Designing a minibinder against a cupin domain protein

The target is a cupin domain-containing protein from Micrococcales, possibly a single domain of it.

Target sequence: MRQSTTNGPIDYRNDGEWGPAYLLRTDSLDLGVVRLRPGDLVDNHYHEHCDESFVVLEGECTLWTDMSRRSTMRQGEVYSCAPGERHCVVNESDADCRFVFIKSPPSPGDTIPDAWLPPRAADAG

Starting binder, 65 residues long: MTYEPPPFEDDEERAYYERKVEALRSYLADGTGWQPNWDYSEEDARRYARQFIAQYELAKAKGDQ

Structure prediction before any mutation:
């Protein structure tokens, strides 16, 4: 049995303040948590070999898929991006957003950029 | 897929993209100003930055006519 938490102090990658923190890494999956402050963005990318799933713990954020579909991910909702599906996550709200991410199976070096910036929140809205 | 951004509609939209481009140019120059996706290799981060700047310059050229 392994244990971790999303509720304690978390050392998020970007100066401890925002971005990812990996919590569990197994042979079958990687699982972590992301904090996005208002305006923070996970740049557009895709994976060739894994699904990436999201579960919102706190707040809300915007998921753009395939550079065209906009979805608002809200607390308790679950989203999944298949291999090849581009995705970009941005916190368009005025409060923090935290969500779990799950990559299954683990695939080192399997994050492939695709340069794109989502429309401004006022224009998207 | 090759994305081609639309021309800028107003000064606020242009400023929005210019902030990103400035961050990416700073990254290409000395690794500052932008936090690439945590799983990008250095080569991939630089390729992303160059591709984005090229898209911006294309949109700017169309909007400056």
């Amino acid at each position: 049995m392994r244990q971790s938490t999303t509720n304690g102090p978390i050392d998020y990658r970007n100066d401890g303040e925002w971005g990812p923190a990996y919590l569990l890494r197994t042979d079958s999956l990687d699982l972590g948590v992301v904090r996005l402050r208002p305006g923070d963005l996970v740049d557009n990318h895709y994976h060739e070999h894994c699904d990436e799933s999201f579960v919102v713990l706190e707040g809300e954020c915007t998921l753009w898929t395939d550079m065209s579909r906009r979805s608002t991910m809200r607390q308790g909702e679950v989203y999944s991006c298949a291999p090849g599906e581009r995705h970009c996550v941005v916190n368009e709200s005025d409060a923090d957003c935290r969500f779990v991410f799950i990559k299954s199976p683990p695939s080192p070096g399997d994050t492939i950029p695709d340069a794109w910036l989502p429309p401004r929140a006022a224009d998207a809205g | 897929m090759t994305y081609e951004p639309p021309p800028f509609e107003d000064d606020e939209e242009r400023a929005y993209y210019e902030r990103k481009v400035e961050a990416l140019r700073s990254y290409l120059a000395d690794g500052t100003g932008w936090q690439p996706n945590w799983d990008y290799s250095e080569e991939d981060a630089r390729r992303y930055a160059r591709q984005f700047i090229a898209q911006y310059e294309l949109a700017k050229a169309k909007g400056d006519q």

The site combines target strand residues, including Pro20, Tyr22, Val42, His45, Thr111 and Pro113, with loops carrying Arg13, Asp43 and the stretch from Ala115 to Arg120. The binder meets it mainly with two helices and the loop between them. Every structure and outcome here is a computer prediction, with binding judged from a modelled interface and never measured. Each mutant is built on the best design so far, called the reference, and compared with it.

Q: What does p.Tyr40Asn/p.Phe52Asp do to the starting binder?

A: It ranks worse and is dropped. In the reference, binder Tyr40 rests on target Thr111 and Pro113 and hydrogen-bonds to the Asn44 backbone, while binder Phe52 covers target Ala115, Trp116 and Leu117. The mutant cannot be placed reliably, but small polar side chains plausibly make poor partners for these largely nonpolar surfaces.

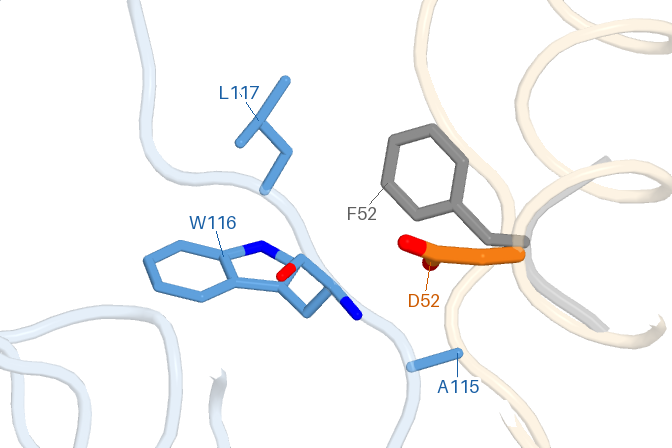
The p.Phe52Asp substitution, overlaid on the earlier pose near target Ala115, Trp116 and Leu117, with the old side chain gray, the new one orange and target residues blue. Throughout, dashed lines are the polar contacts of just the one model drawn; the description keeps to bonds found in a majority of the models.

Q: How does p.Met1Tyr/p.Asn37Thr fare?

A: Predicted affinity is about unchanged, and the reference stays. Binder position 1 has no lasting contact either way. At position 37, a hydrogen bond to target His45 gives way to one from the binder backbone to target Arg13, perhaps an even trade.

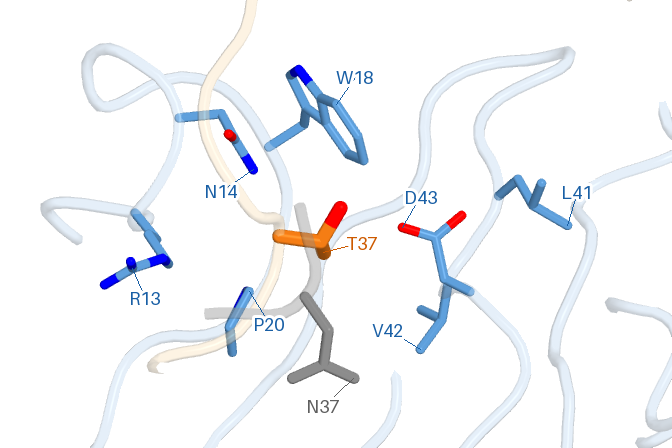
The p.Asn37Thr substitution with target Arg13, Asn14, Trp18 and Asp43.

Q: What about the larger side chains of p.Tyr17Trp/p.Asn37Arg?

A: They are expected to hurt, so neither is kept. Binder Tyr17 lies against target Leu117, and binder Asn37 bonds to target His45. Added bulk or charge may disturb these contacts, but no dependable mutant structure shows how.

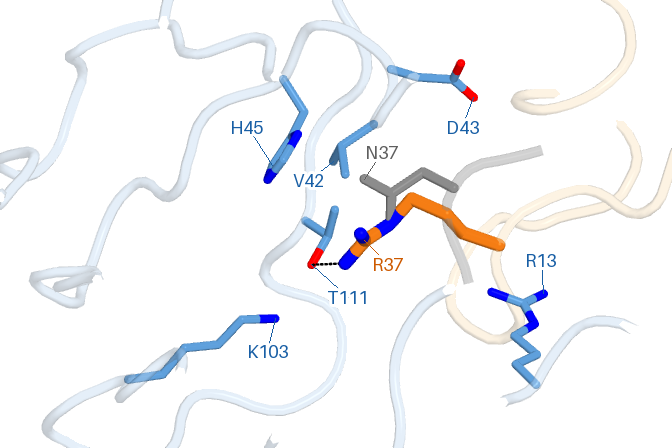
The p.Asn37Arg substitution with target Arg13, Asp43, His45 and Lys103.

Q: What follows from p.Trp38Val/p.Asp39Ser in the binder's central loop?

A: Predicted affinity falls, and the reference stands. Binder Trp38 nestles among target Arg13, Pro20, Tyr22 and Val42. Binder Asp39 forms a salt bridge with target Lys103 and hydrogen bonds with Tyr22 and Thr111. The mutant's placement is uncertain, and losing either the broad ring or the charge could be responsible.

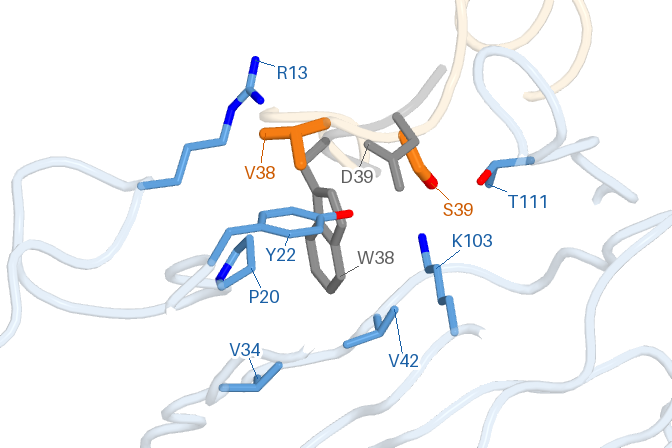
The p.Trp38Val/p.Asp39Ser mutant overlaid on the earlier pose, with target Arg13, Pro20, Tyr22, Val42 and Lys103.

Q: In the second helix, what does p.Gln51Asp/p.Gln55Leu do?

A: It ranks better and becomes the reference. Binder Gln55 hydrogen-bonds to the backbone of target Ala115, whereas Leu55 packs against Ala115 and Leu117. Binder position 51 only grazes target Ala115 either way. Covering nonpolar surface with leucine is a plausible benefit, although the substitutions are not separated. The whole binder also shifts: its Phe8 meets target Leu117, and its Tyr16 moves to the backbone of target Gly39.

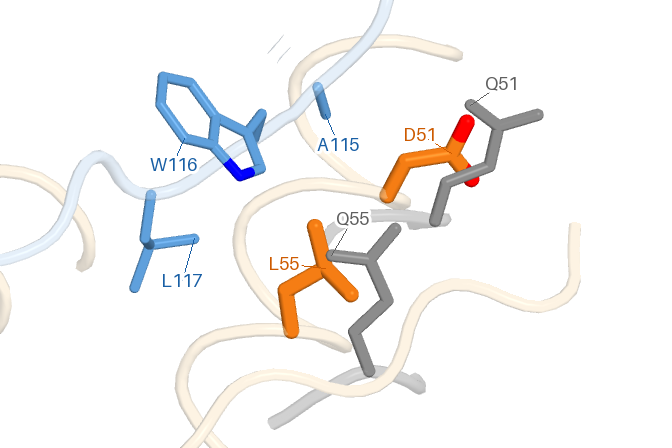
The p.Gln51Asp/p.Gln55Leu substitutions with target Ala115, Trp116 and Leu117.

Q: Where does p.Tyr16Gln/p.Asp39His rank?

A: It ranks worse and is set aside. In the shifted reference, binder Tyr16 both touches and hydrogen-bonds to target Gly39, and binder Asp39 pairs with target Arg13. Glutamine lacks the ring and histidine the negative charge, so either could matter, though the mutant's own contacts are unresolved.

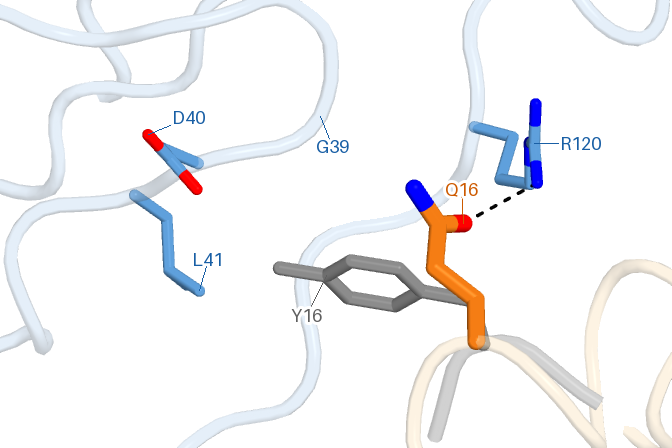
The p.Tyr16Gln substitution with target Gly39, Asp40, Leu41 and Arg120.

Q: What comes of p.Trp38Ala/p.Asp51Gln?

A: Predicted affinity falls, so the reference remains. Binder Trp38 now fills a patch including target Pro20, Tyr22, Val42, His45 and Phe101, while alanine merely brushes target Arg13. Neighbouring binder Pro36 and Asn37 also lose hydrogen bonds. Since position 51 stays marginal, the missing indole ring is the likelier cause.

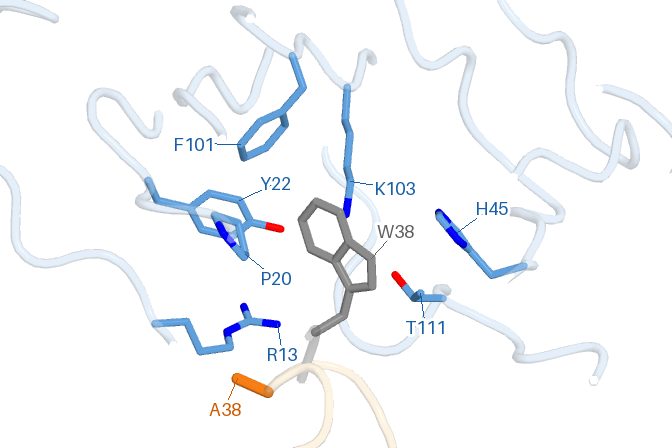
The p.Trp38Ala substitution with target Arg13, Pro20, Tyr22, His45 and Phe101.

Q: What if two acids turn hydrophobic, in p.Asp39Leu/p.Asp44Ile?

A: This is expected to hurt and is not retained. Binder Asp44 sits against target Pro113, and binder Asp39 has a salt bridge to target Arg13 that leucine cannot make. That loss is a reasonable suspect, but the mutant yields no trustworthy arrangement.

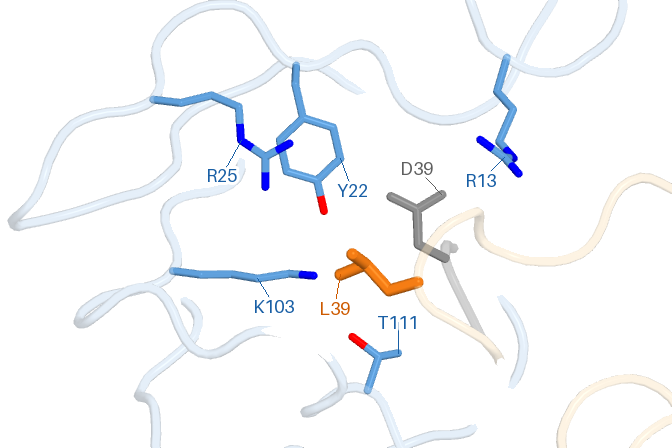
The p.Asp39Leu substitution with target Arg13, Tyr22, Arg25 and Lys103.

Q: How does p.Asn37Tyr/p.Phe52Asp compare?

A: It ranks far worse and is discarded. Binder Asn37 hydrogen-bonds through its backbone to target Arg13 and also bonds to the target Leu41 backbone, while binder Phe52 leans on target Leu117. With the mutant's position unsettled, we can only infer that tyrosine crowds the loop or that aspartate is unwelcome beside leucine.

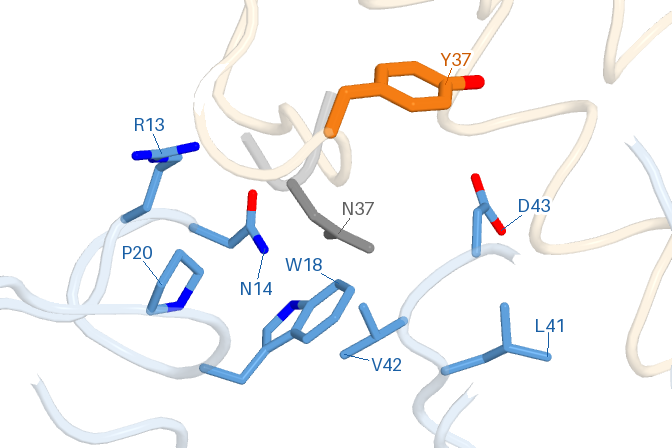
The p.Asn37Tyr substitution with target Arg13, Trp18, Pro20 and Leu41.

Q: Toward the binder's C-terminus, what is the effect of p.Leu58Arg/p.Asp64Glu?

A: The ranking is about level, and neither is adopted. Both positions lack persistent target contacts before and after, which fits the result, although binder Trp38 loses touch with target Lys103.

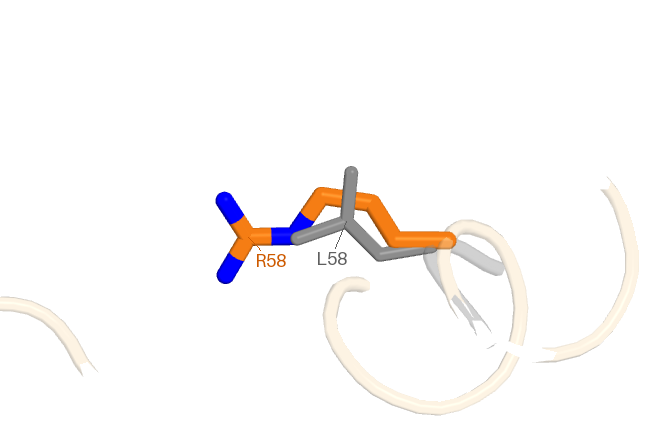
The p.Leu58Arg substitution, with no target residue near enough to draw.

Q: What happens with p.Asn37Gln/p.Tyr48Phe?

A: Predicted affinity rises, giving a new reference. Binder Gln37 keeps the bonds to target Arg13 and Leu41 and also reaches Asp43, touching it and bonding to its backbone. Binder Phe48 gives up tyrosine's hydrogen bond to target Asp43 but still lies against Asp43, Pro113 and Ala115. Glutamine's extra reach may help and the hydroxyl seems dispensable, but the credit belongs to the pair.

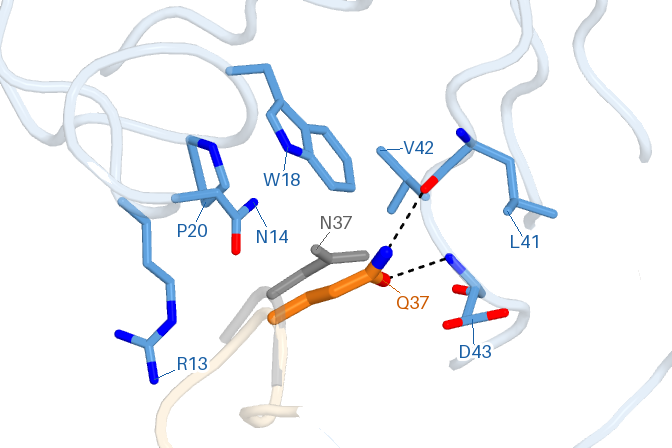
The p.Asn37Gln substitution with target Arg13, Leu41, Val42 and Asp43.

Q: In the first helix, how does p.Tyr16Phe/p.Lys20Ala do?

A: Predicted affinity falls sharply, and the reference holds. Lacking the hydroxyl, binder Phe16 loses the bond to the target Gly39 backbone and sits against Val90 and Arg120. Binder Ala20 cannot replace lysine's salt bridge to target Asp43. The binder shifts, and its Gln37 loses the bonds to target Leu41 and Asp43, suggesting that one or both of the removed polar groups keep it aligned.

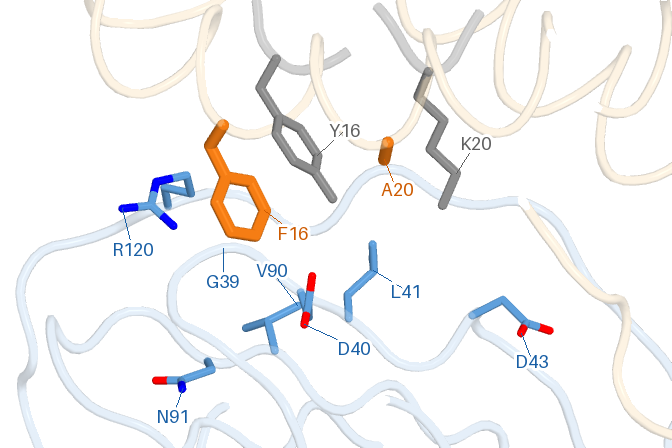
The p.Tyr16Phe/p.Lys20Ala substitutions with target Gly39, Asp43, Val90 and Arg120.

Q: What should we expect from p.Val21Ala/p.Thr32Ser?

A: The pair is expected to help and is carried forward. Neither position holds a steady contact with the target, before or after. Binder Gln37 gains a hydrogen bond to target Asp43, but the contacts do not explain how these substitutions act.

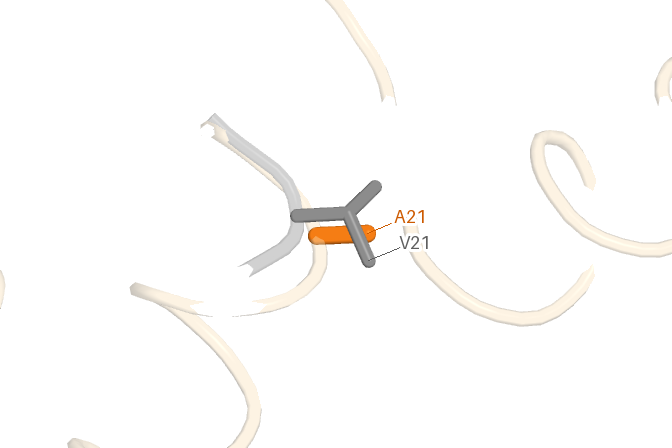
The p.Val21Ala substitution, with no target residue within drawing range.

Q: What does p.Tyr40Ile do by itself?

A: It ranks better and takes over as the reference. Binder Tyr40 spans target Thr111, Ile112 and Pro113, whereas Ile40 touches only Thr111. Meanwhile binder Gln37 trades its backbone-mediated bonds with target Arg13, Leu41 and Asp43 for a bond to Asn14 and packing against Trp18 and Pro20. This substitution earns the credit alone, perhaps because a compact nonpolar side chain lets the loop settle differently.

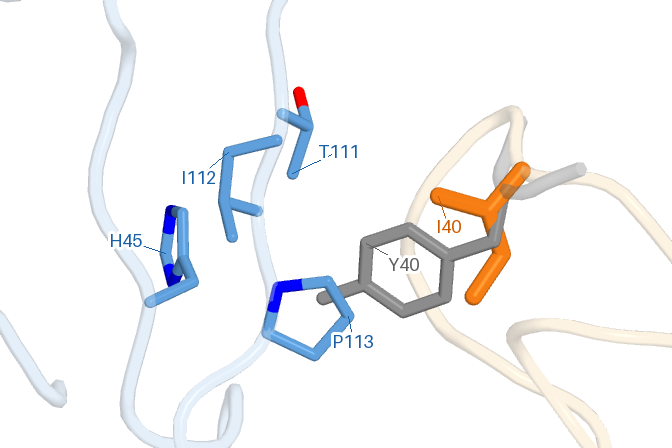
The p.Tyr40Ile substitution with target His45, Thr111, Ile112 and Pro113.

Q: And p.Ile40Tyr/p.Leu58Arg?

A: Predicted affinity falls, so isoleucine stays. Binder Tyr40 regains target Ile112 and Pro113, and binder Gln37 returns to its earlier partners. Binder Arg58 still has no stable contact, which points to position 40 and suggests that touching more of the target need not mean a better fit.

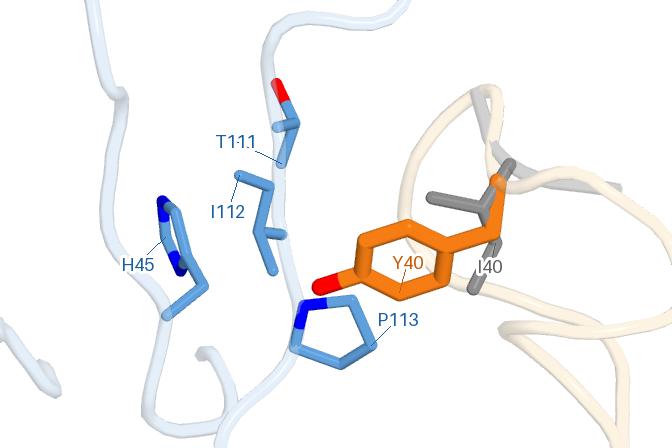
The p.Ile40Tyr substitution with target His45, Thr111, Ile112 and Pro113.

Q: How do the charge changes of p.Glu13Arg/p.Asp39Thr play out?

A: The mutant ranks worse and is not kept. The binder's new arginine stays against target Arg120, moves its hydrogen bond from that residue's backbone to Pro118's, and pairs with target Glu92. Binder Thr39 offers only a hydrogen bond to target Arg13, where aspartate forms salt bridges with target Arg13 and Arg25. Losing that acid may outweigh the new pairing.

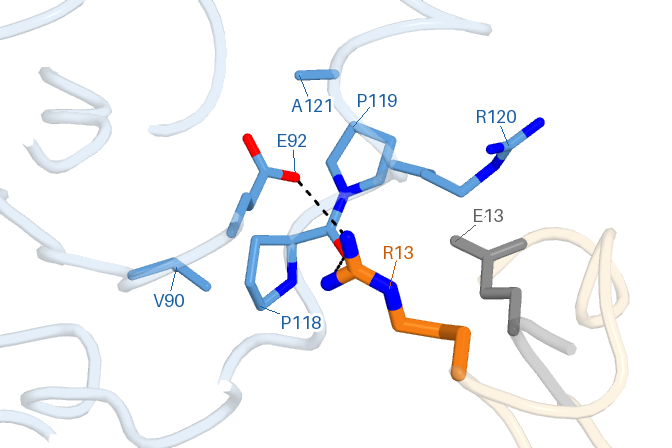
The p.Glu13Arg substitution with target Glu92, Pro118 and Arg120.

The best design overall carries p.Val21Ala/p.Thr32Ser/p.Asn37Gln/p.Tyr40Ile/p.Tyr48Phe/p.Gln51Asp/p.Gln55Leu. It ranks far better than the start, and its interface is predicted with confidence.

Final sequence: MTYEPPPFEDDEERAYYERKAEALRSYLADGSGWQPQWDISEEDARRFARDFIALYELAKAKGDQ

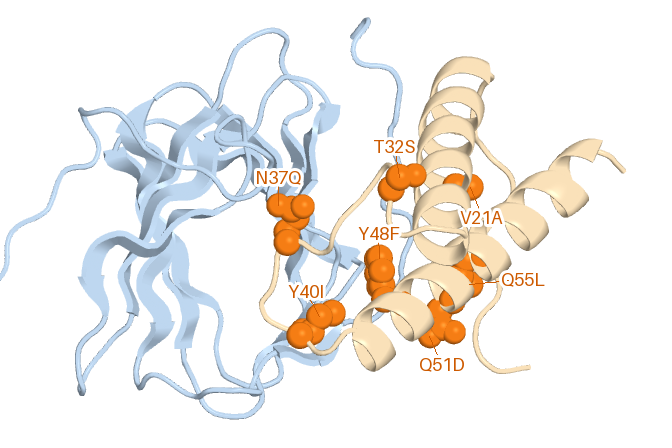
The whole final complex, with the target pale blue, the binder pale orange and side chains that differ from the start as orange spheres.

What does this target want? In the binder's central loop, the predictions favor tryptophan at 38 against target Val42, His45 and Thr111, and an acid at 39 facing target Arg13 and Arg25. On either side they favor glutamine at 37, bonding to target Asn14, and a compact isoleucine at 40.

On the second helix, they favor nonpolar Phe48, Phe52 and Leu55 along target Pro113, Ala115 and Leu117. On the first, they favor keeping Tyr16 for the target Gly39 backbone, Tyr17 for target Leu117 and Pro118, and Lys20 for target Asp43.

They disfavor shrinking binder Trp38, removing the charge at 39, putting aspartate at 52 or arginine or tyrosine at 37, and stripping the polar groups from 16 and 20 together. Only isoleucine at 40 is tested alone, so the other preferences are inferred from paired substitutions and modelled contacts.